The target was a Roadblock/LAMTOR2 domain-containing protein from a Nitrospirota bacterium.

Target sequence: MDVEKLKDIFLDIKNSVNGIKEVLVITEDGFPVVSTLEAGDEEVRYTAGGAILCNAGQRGVTELNLGEIEAVVTIGTEGYFVLAPVASEMYMMIIASSNVALGMVLMKLRKAVPVVRDEFRGRLERR

Starting antibody Fv, its heavy chain (HC) and light chain (LC) each numbered sequentially: VH: QVQLVESGGGLVQPGGSLRLSCAASGFTFSYYHMSWVRQAPGKGLEWVSAIHPTSTDIYYADSVKGRFTISRDNSKNTLYLQMNSLRAEDTAVYYCARIQFDSEVLSLSFVWGQGTLVTVSS VL: QSALTQPASVSGSPGQSITISCTGTSSDIGSLFGVSWYQQHPGKAPKLMIYGDSNRASGVSNRFSGSKSGNTASLTISGLQAGDEADYYCSSYVPRTGSHVFGTGTKVEIK

Computed backbone of the complex, before any changes:
């Protein structure tokens, strides 16, 4: 199942950088498709508002003539999260503590997004 | 033993308002997306609205957008549907539903209440 | 958001098999998300029978099976029994809009 392959990839990302807290893919309306979280019911707490942030970011990128959106970064006092579209209806999310360099997380994201996109495209073609 | 008990249905004139409530028990309400689904007499099921556990993401069917407002109070384990500007075509049994998500098979399904009847008649 | 298309009715004799179709688009049935099927007896709330295209809900007889090919899902009832007389609805999530859609419903009759 493609979900297990993605989960293994996400666990590798989480374990490769000390301070990456969780890695997920969420739907437009906040369903956690794949996650590194151990408890499924807790996943919904991590999924609020992601599509709204990405849609606002895309408008900003378009208005400023910056090309296509790659990621949205939200920085809090105790950490940050990064969102990137991986399909028209799905977003990859990485949550990190504040002591992890943002450039490291963005590099992990840029490497992973094409792989995640290919997995979802392959799943649709095989159905 | 998941229980969803709807209330607040009744007879109302076109243009009127009603507020439906759904009391939830037997599960941790704050963990689940919730939904309203309606069924006009002798007709099929029609999805109406859904709401994220934190109320941050809210969705409506086009037929009710701008007239209906879904909300939830997690401290009271209660889902609400405020219905304004009611029309005859809103006459239906309204079901409260919990959305069940299974990530292994990528499935969204409904766990249903018993329904409350709303009749909009002039 | 057009309803998914189902036949208005399907009939069969006791002990036979019947199949109910549910047709939509690549935006719903053809998405990554699985189709659900509900049984509804008169005056009752719907009951989940199948989820994720082909998985039986807890307590549902193995006489019920589901499948999907392209933009069409199917529910098959084998060993048809009197208690299977009901309305059956398919349902799909619509990822693009965060919405849900139901089929038009199929009445199963035993003759």
């Amino acid at each position: 199942m493609d979900v297990e392959k993605l989960k293994d990839i996400f666990l590798d990302i989480k374990n490769s950088v000390n301070g990456i807290k969780e890695v997920l893919v969420i739907t437009e309306d906040g369903f956690p498709v794949v996650s590194t979280l151990e408890a499924g019911d807790e996943e919904v707490r991590y999924t609020a508002g992601g599509a709204i942030l990405c849609n606002a970011g895309q408008r900003g990128v378009t208005e400023l003539n910056l090309g296509e959106i790659e990621a949205v970064v939200t920085i809090g006092t105790e950490g940050y999260f990064v969102l990137a579209p991986v399909a028209s209806e799905m977003y990859m999310m990485i949550i990190a503590s504040s002591n992890v360099a943002l450039g490291m997380v963005l590099m992990k994201l840029r490497k992973a997004v094409p792989v995640v996109r290919d997995e979802f495209r392959g799943r649709l073609e095989r159905r | 033993q998941v229980q969803l008990v709807e209330s607040g249905g009744g007879l109302v004139q076109p243009g009127g308002s009603l507020r439906l409530s759904c009391a939830a028990s037997g599960f941790t309400f704050s963990y689940y997306h919730m939904s309203w689904v309606r069924q006009a007499p002798g007709k099929g099921l029609e999805w109406v609205s859904a709401i994220h556990p934190t109320s941050t993401d809210i969705y409506y069917a086009d037929s009710v957008k701008g007239r209906f407002t879904i909300s939830r109070d997690n401290s009271k384990n209660t889902l609400y549907l405020q219905m304004n500007s009611l029309r005859a075509e809103d006459t239906a049994v309204y079901y409260c539903a919990r959305i069940q998500f299974d990530s292994e098979v990528l499935s969204l399904s409904f766990v249903w209440g018993q329904g409350t009847l709303v009749t909009v008649s002039s | 958001q057009s309803a998914l298309t189902q036949p208005a009715s399907v009939s069969g004799s006791p002990g036979q098999s019947i199949t109910i179709s549910c047709t939509g688009t690549s935006s719903d049935i053809g998405s990554l998300f699985g189709v659900s099927w509900y049984q509804q007896h008169p005056g009752k709330a719907p009951k989940l029978m199948i989820y994720g295209d082909s998985n039986r809900a807890s307590g549902v007889s193995n006489r019920f099976s589901g499948s999907k090919s392209g933009n069409t899902a199917s529910l098959t009832i084998s060993g048809l029994q009197a208690g299977d007389e009901a309305d059956y609805y398919c349902s799909s999530y619509v990822p693009r809009t965060g919405s849900h859609v139901f089929g038009t419903g199929t009445k199963v009759e035993i003759k």

Every structure and every shift in binding came from computation, not from measurement.

## Candidate 1: HC 99 and LC 93

With HC I99->Y and LC Y93->L, the modelled complex seemed far more loosely bound. HC I99 had rested on target F31, and LC Y93 had hydrogen-bonded to target D29. The mutant could not be placed reliably, so there were no new contacts to explain the loss. The starting antibody remained the working design.

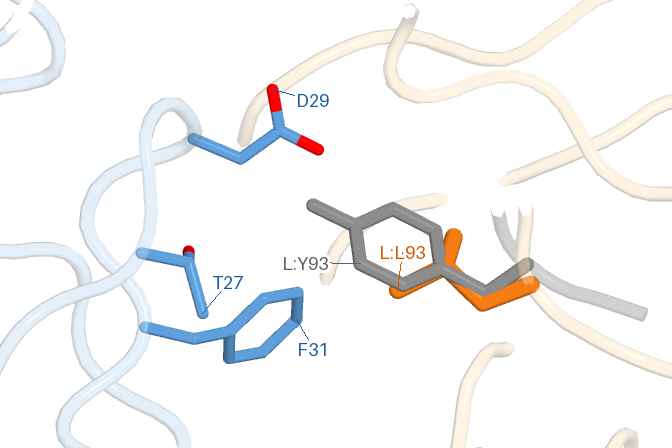
LC Y93->L beside target T27, D29 and F31, with the old side chain gray, the new one orange and target residues blue. Dashes in these pictures mark polar contacts in a single prediction; the discussion ignores those that don't recur across predictions.

## Candidate 2: HC 59

Against the working design, HC Y59->K was predicted to make a better binder. The tyrosine had leaned on target D29, which the lysine only grazed. A positive charge may have suited the acidic target pair E28 and D29, but no salt bridge appeared, and the contacts alone did not explain the gain. The mutation was kept.

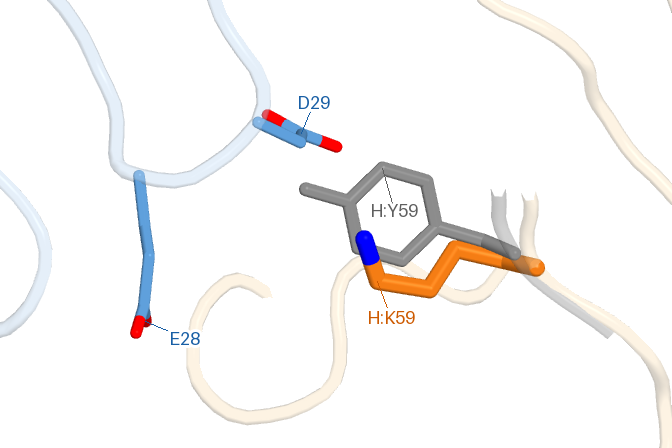
HC Y59->K near target E28 and D29.

## Candidate 3: HC 101 and LC 32

The variant with HC F101->L and LC L32->I was expected to bind far better. HC L101 held on to target F31 and P32 but gave up V33. LC I32 stayed against target M90, F120, R123 and L124, and its backbone, already bonded to target R123, added a hydrogen bond to R127. Elsewhere, HC K59 formed a salt bridge with target E28.

The reshaped side chains may have fitted these largely nonpolar patches better, though neither could take the credit alone. Both were carried forward.

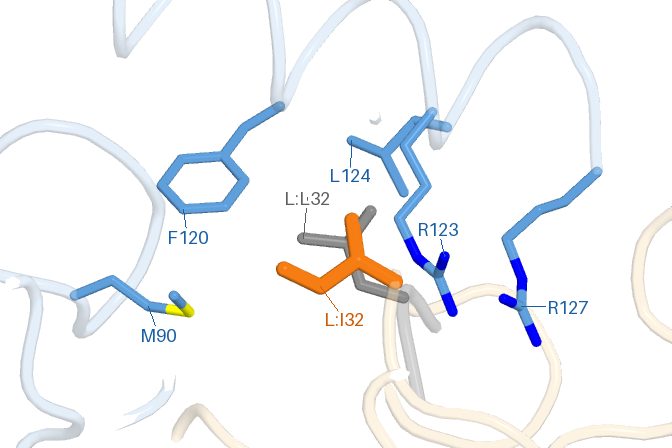
LC L32->I among target M90, F120, R123, L124 and R127.

## Candidate 4: HC 31 and HC 57

With HC Y31->R and HC D57->L, the computed complex seemed more tightly bound. HC 31 moved its contact from target E43 to G40. HC D57 had sat close to the like charges of target E28 and D29, whereas leucine lay against target D29 and A51 without that repulsion.

That relief plausibly helped, even though HC K59 lost its salt bridge, but the arginine could also have contributed. Both mutations joined the working design.

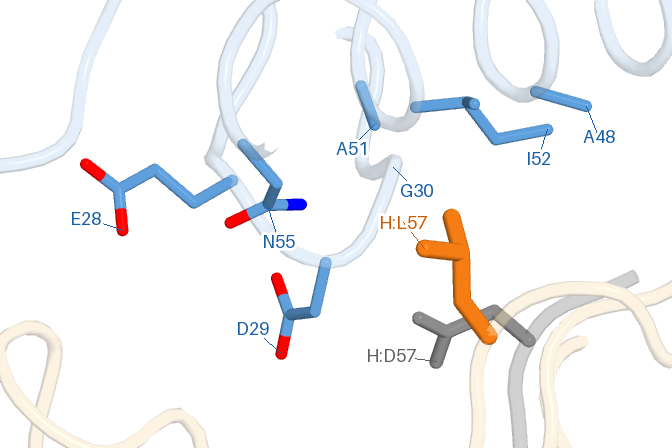
HC D57->L near target E28, D29, A48 and A51.

## Candidate 5: HC 53 and LC 93

HC P53->L with LC Y93->W was predicted to leave a much poorer binder than the working design. HC 53 still touched target V44, and LC W93 kept a hydrogen bond to target D29 while reaching T27. However, HC R31, H52 and T54 lost contacts with target G40, G30 and V44, respectively. Losing proline's rigidity or adding tryptophan's bulk may have disturbed the fit. The pair was dropped.

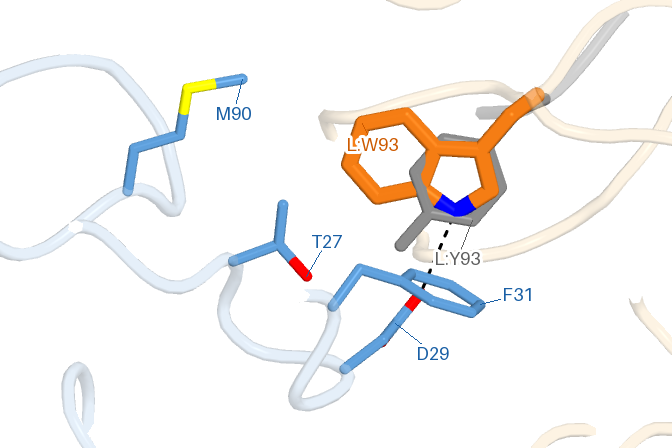
LC Y93->W beside target T27, D29, F31 and M90.

## Candidate 6: HC 101 and LC 93

The variant with HC L101->F and LC Y93->F bound about equally well in the prediction. The restored HC F101 touched target F31 and V33 instead of F31 and P32. LC F93 stayed against target D29 without the hydrogen bond. That bond may have been dispensable, although new contacts from HC E104 to target M1 and V3 could have offset its loss. Neither mutation was kept.

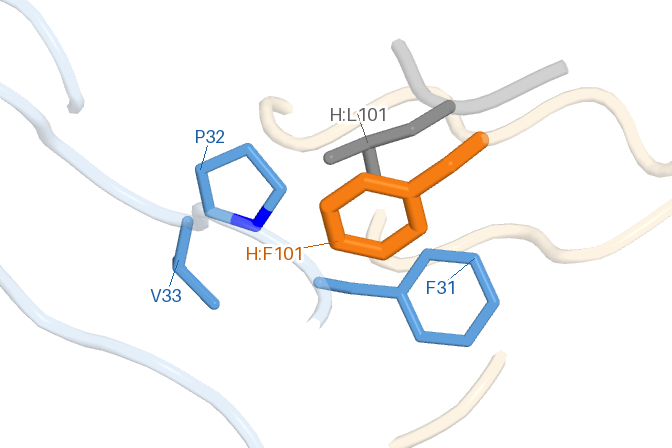
HC L101->F beside target F31, P32 and V33.

## Candidate 7: HC 108 and LC 31

With HC L108->E and LC S31->W, the modelled complex seemed more loosely bound. Where serine had only brushed target L124, tryptophan spread across A87, M90, F120 and L124. Meanwhile, HC 108 all but lost its hold on target F31. Putting a charge beside that aromatic ring may have cost more than the tryptophan offered. The working design stood.

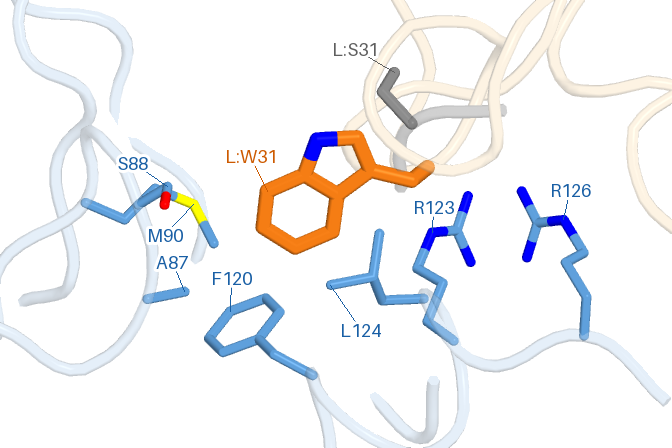
LC S31->W among target A87, M90, F120, R123 and L124.

## Candidate 8: HC 33

Compared with the working design, HC H33->N was predicted to give a poorer binder. Histidine had both touched target F31 and hydrogen-bonded to the backbone of target D29. Asparagine kept only the F31 contact, probably because it was too short to make the same bond. The histidine stayed.

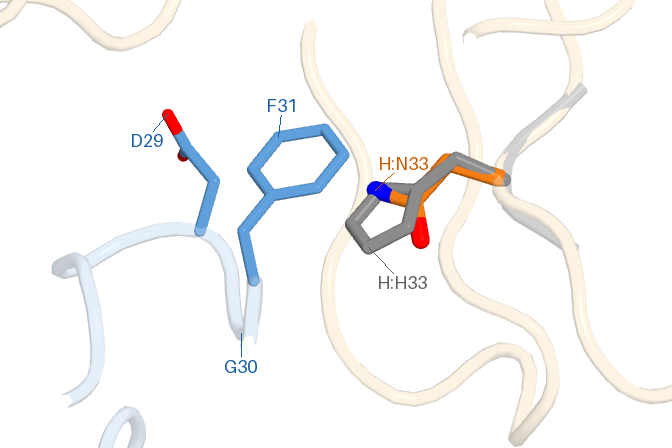
HC H33->N beside target D29, G30 and F31.

## Candidate 9: HC 56

The HC T56->V variant was expected to bind about equally well. Trading a hydroxyl for a methyl group preserved the contact with target I52 and added one with A48. This helical surface apparently accepted either small, branched side chain, and threonine was retained.

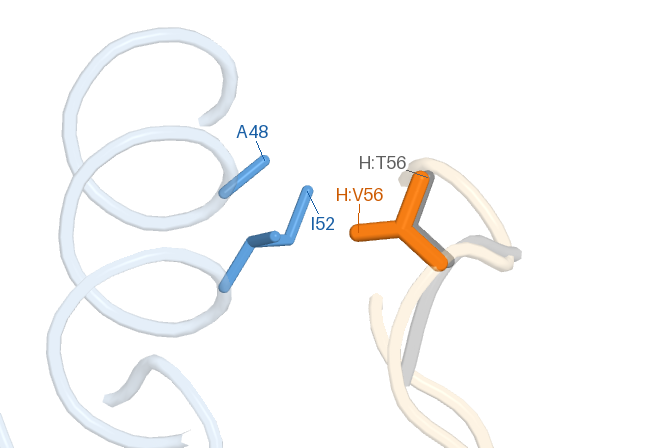
HC T56->V near target A48 and I52.

## Candidate 10: HC 30 and LC 96

With HC S30->T and LC R96->P, the computed complex seemed just as tightly bound. HC 30 only skimmed target D41 and V44 in either form. LC R96 had lain against target E89, while proline found no lasting partner, which suggested that this contact mattered little. Both mutations were set aside.

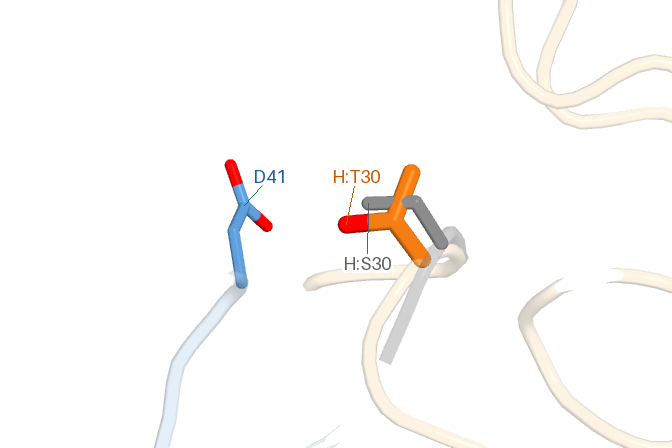
HC S30->T near target D41.

## Candidate 11: HC 106

Against the working design, HC L106->I was predicted to leave binding essentially unchanged. Isoleucine kept the contacts with target V33 and R123 and exchanged M1 for V3. One nonpolar contact seemed to stand in for another, and leucine remained.

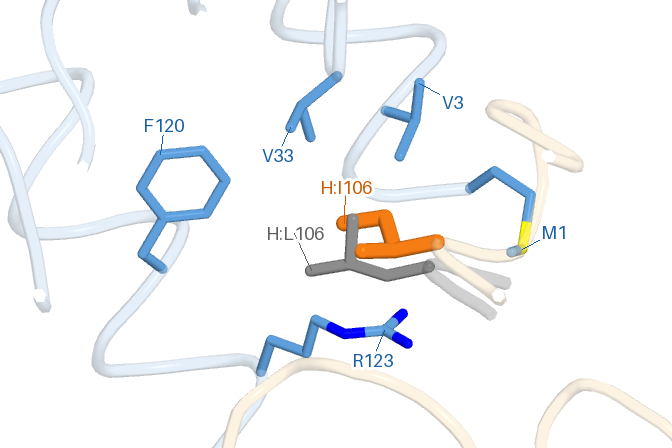
HC L106->I among target M1, V3, V33 and R123.

## Candidate 12: HC 102

The HC D102->N variant was computed to bind about as well as before. Neither side chain made a persistent contact with the target, so removing the charge presumably changed little at the interface. The mutation was not adopted.

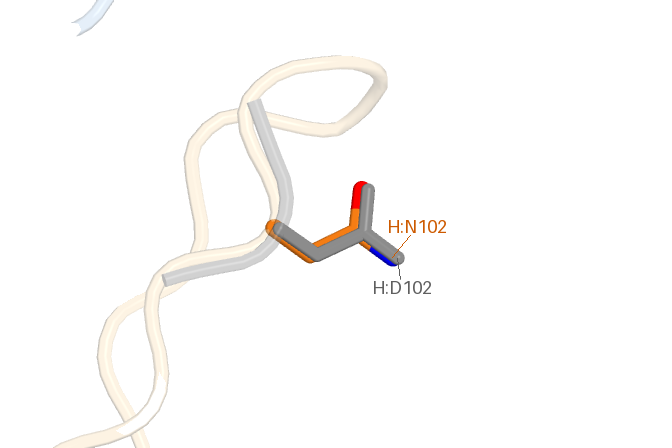
HC D102->N, with no target residue close enough to draw.

## Candidate 13: LC 57

With LC A57->P, the predicted complex seemed no tighter and no looser. This position in the second light-chain loop did not engage the target with either residue, which probably explained the indifference. The working design kept its alanine.

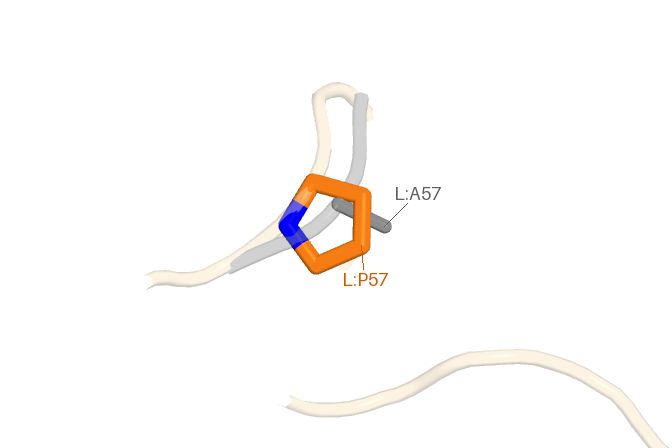
LC A57->P, with no target residue near enough to show.

## Candidate 14: HC 57 and HC 106

HC L57->W with HC L106->D was predicted to make a far poorer binder than the working design. HC W57 touched target E28, D29 and A48 instead of D29 and A51. HC D106 gave up target M1, V33 and R123 and met only V3. The antibody shifted on the target, and HC H52 lost its hydrogen bond to target T47.

Extra bulk at one site, a charge on a nonpolar patch at the other, or both could have been responsible. Neither mutation went forward.

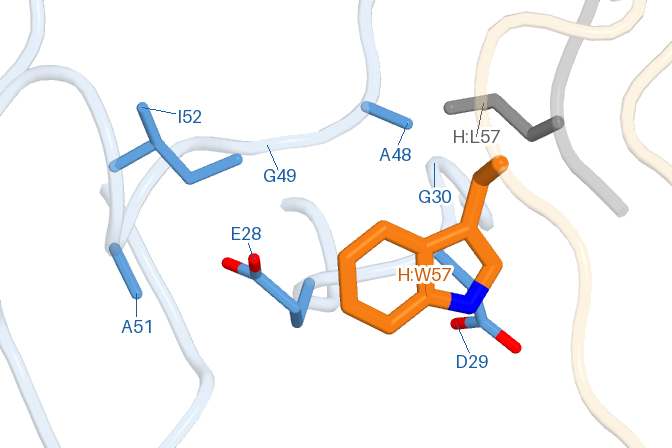
HC L57->W near target E28, D29, A48 and A51.

## Candidate 15: HC 103 and LC 30

The variant with HC S103->W and LC G30->P was expected to bind far worse. Both original residues had made only glancing contacts. Now HC W103 pressed on target P32 and V33, and LC P30 on target L124, while HC T54 lost target V44 and HC L106 lost target M1. These exchanges did not readily explain so large a loss, though the loops may have needed small or flexible residues. The pair was discarded.

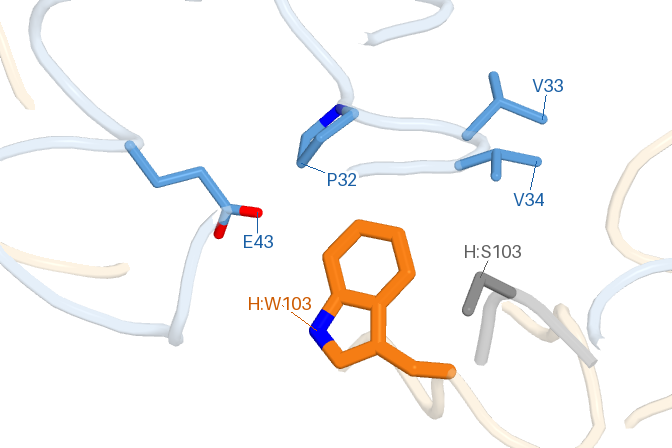
HC S103->W beside target P32, V33, V34 and E43.

## Candidate 16: HC 57 and HC 103

With HC L57->M and HC S103->Y, the modelled complex seemed more loosely bound. Methionine touched target D29 and A51, just as leucine had. Tyrosine settled on target V33, where serine had lightly brushed M1, V3, P32 and V33. A large ring at HC 103 may again have fitted poorly, but a cost from the more flexible methionine could not be excluded. The working design was unchanged.

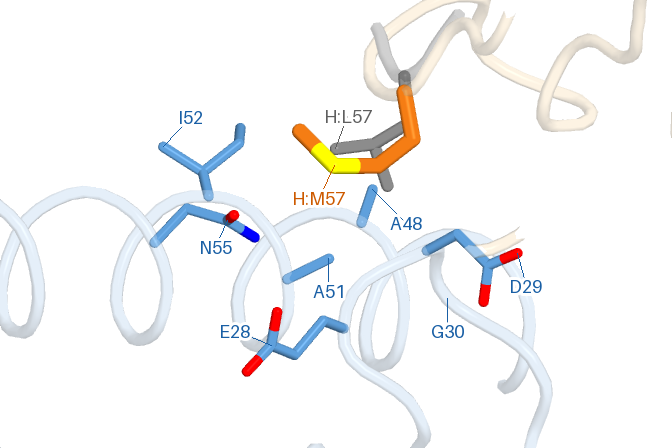
HC L57->M near target D29, A48, A51 and I52.

## What this target wanted

The best design was candidate 4, predicted to bind far better than the starting antibody. It carried HC Y31->R, D57->L, Y59->K and F101->L, together with LC L32->I.

Final sequence: VH: QVQLVESGGGLVQPGGSLRLSCAASGFTFSRYHMSWVRQAPGKGLEWVSAIHPTSTLIKYADSVKGRFTISRDNSKNTLYLQMNSLRAEDTAVYYCARIQLDSEVLSLSFVWGQGTLVTVSS VL: QSALTQPASVSGSPGQSITISCTGTSSDIGSIFGVSWYQQHPGKAPKLMIYGDSNRASGVSNRFSGSKSGNTASLTISGLQAGDEADYYCSSYVPRTGSHVFGTGTKVEIK

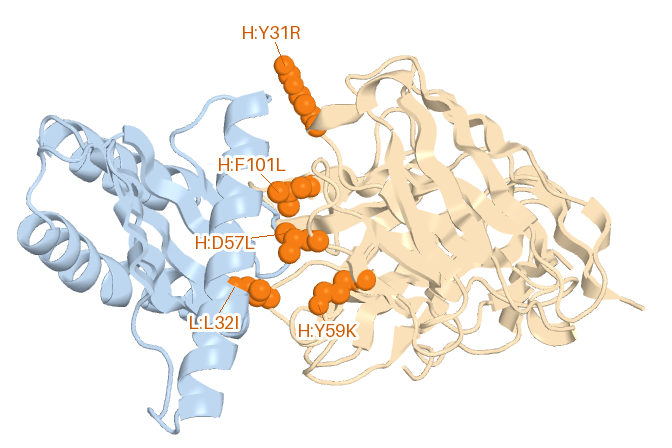
The whole final complex, with the target pale blue, the binder pale orange and side chains that differ from the start as orange spheres.

The predictions favored medium-sized hydrophobic side chains over the target's nonpolar patches. HC I99, L101 and L108 gathered around target F31, HC L106 covered target V33, and LC I32 lay against target M90, F120 and R123. Near the acidic target E28 and D29, the favored design had a neutral leucine at HC 57 and a lysine at HC 59, the only mutation to improve predicted binding when tried alone.

Polar contacts completed the interface. Histidine was preferred to asparagine at HC 33, where it reached the backbone of target D29. HC H52 bonded to target T47, and LC D53 paired with target R127, although neither was varied. At LC 93, tyrosine and probably phenylalanine suited the contact with target D29.

The predictions argued against acids at HC 106 and 108, large rings at HC 57, 99 and 103, leucine or tryptophan at LC 93, and replacing HC P53 or LC G30. Each of those warnings came from paired mutations, so individual blame remained uncertain. Overall, the computed results favored a close fit from modest side chains over extra contact from bulky ones.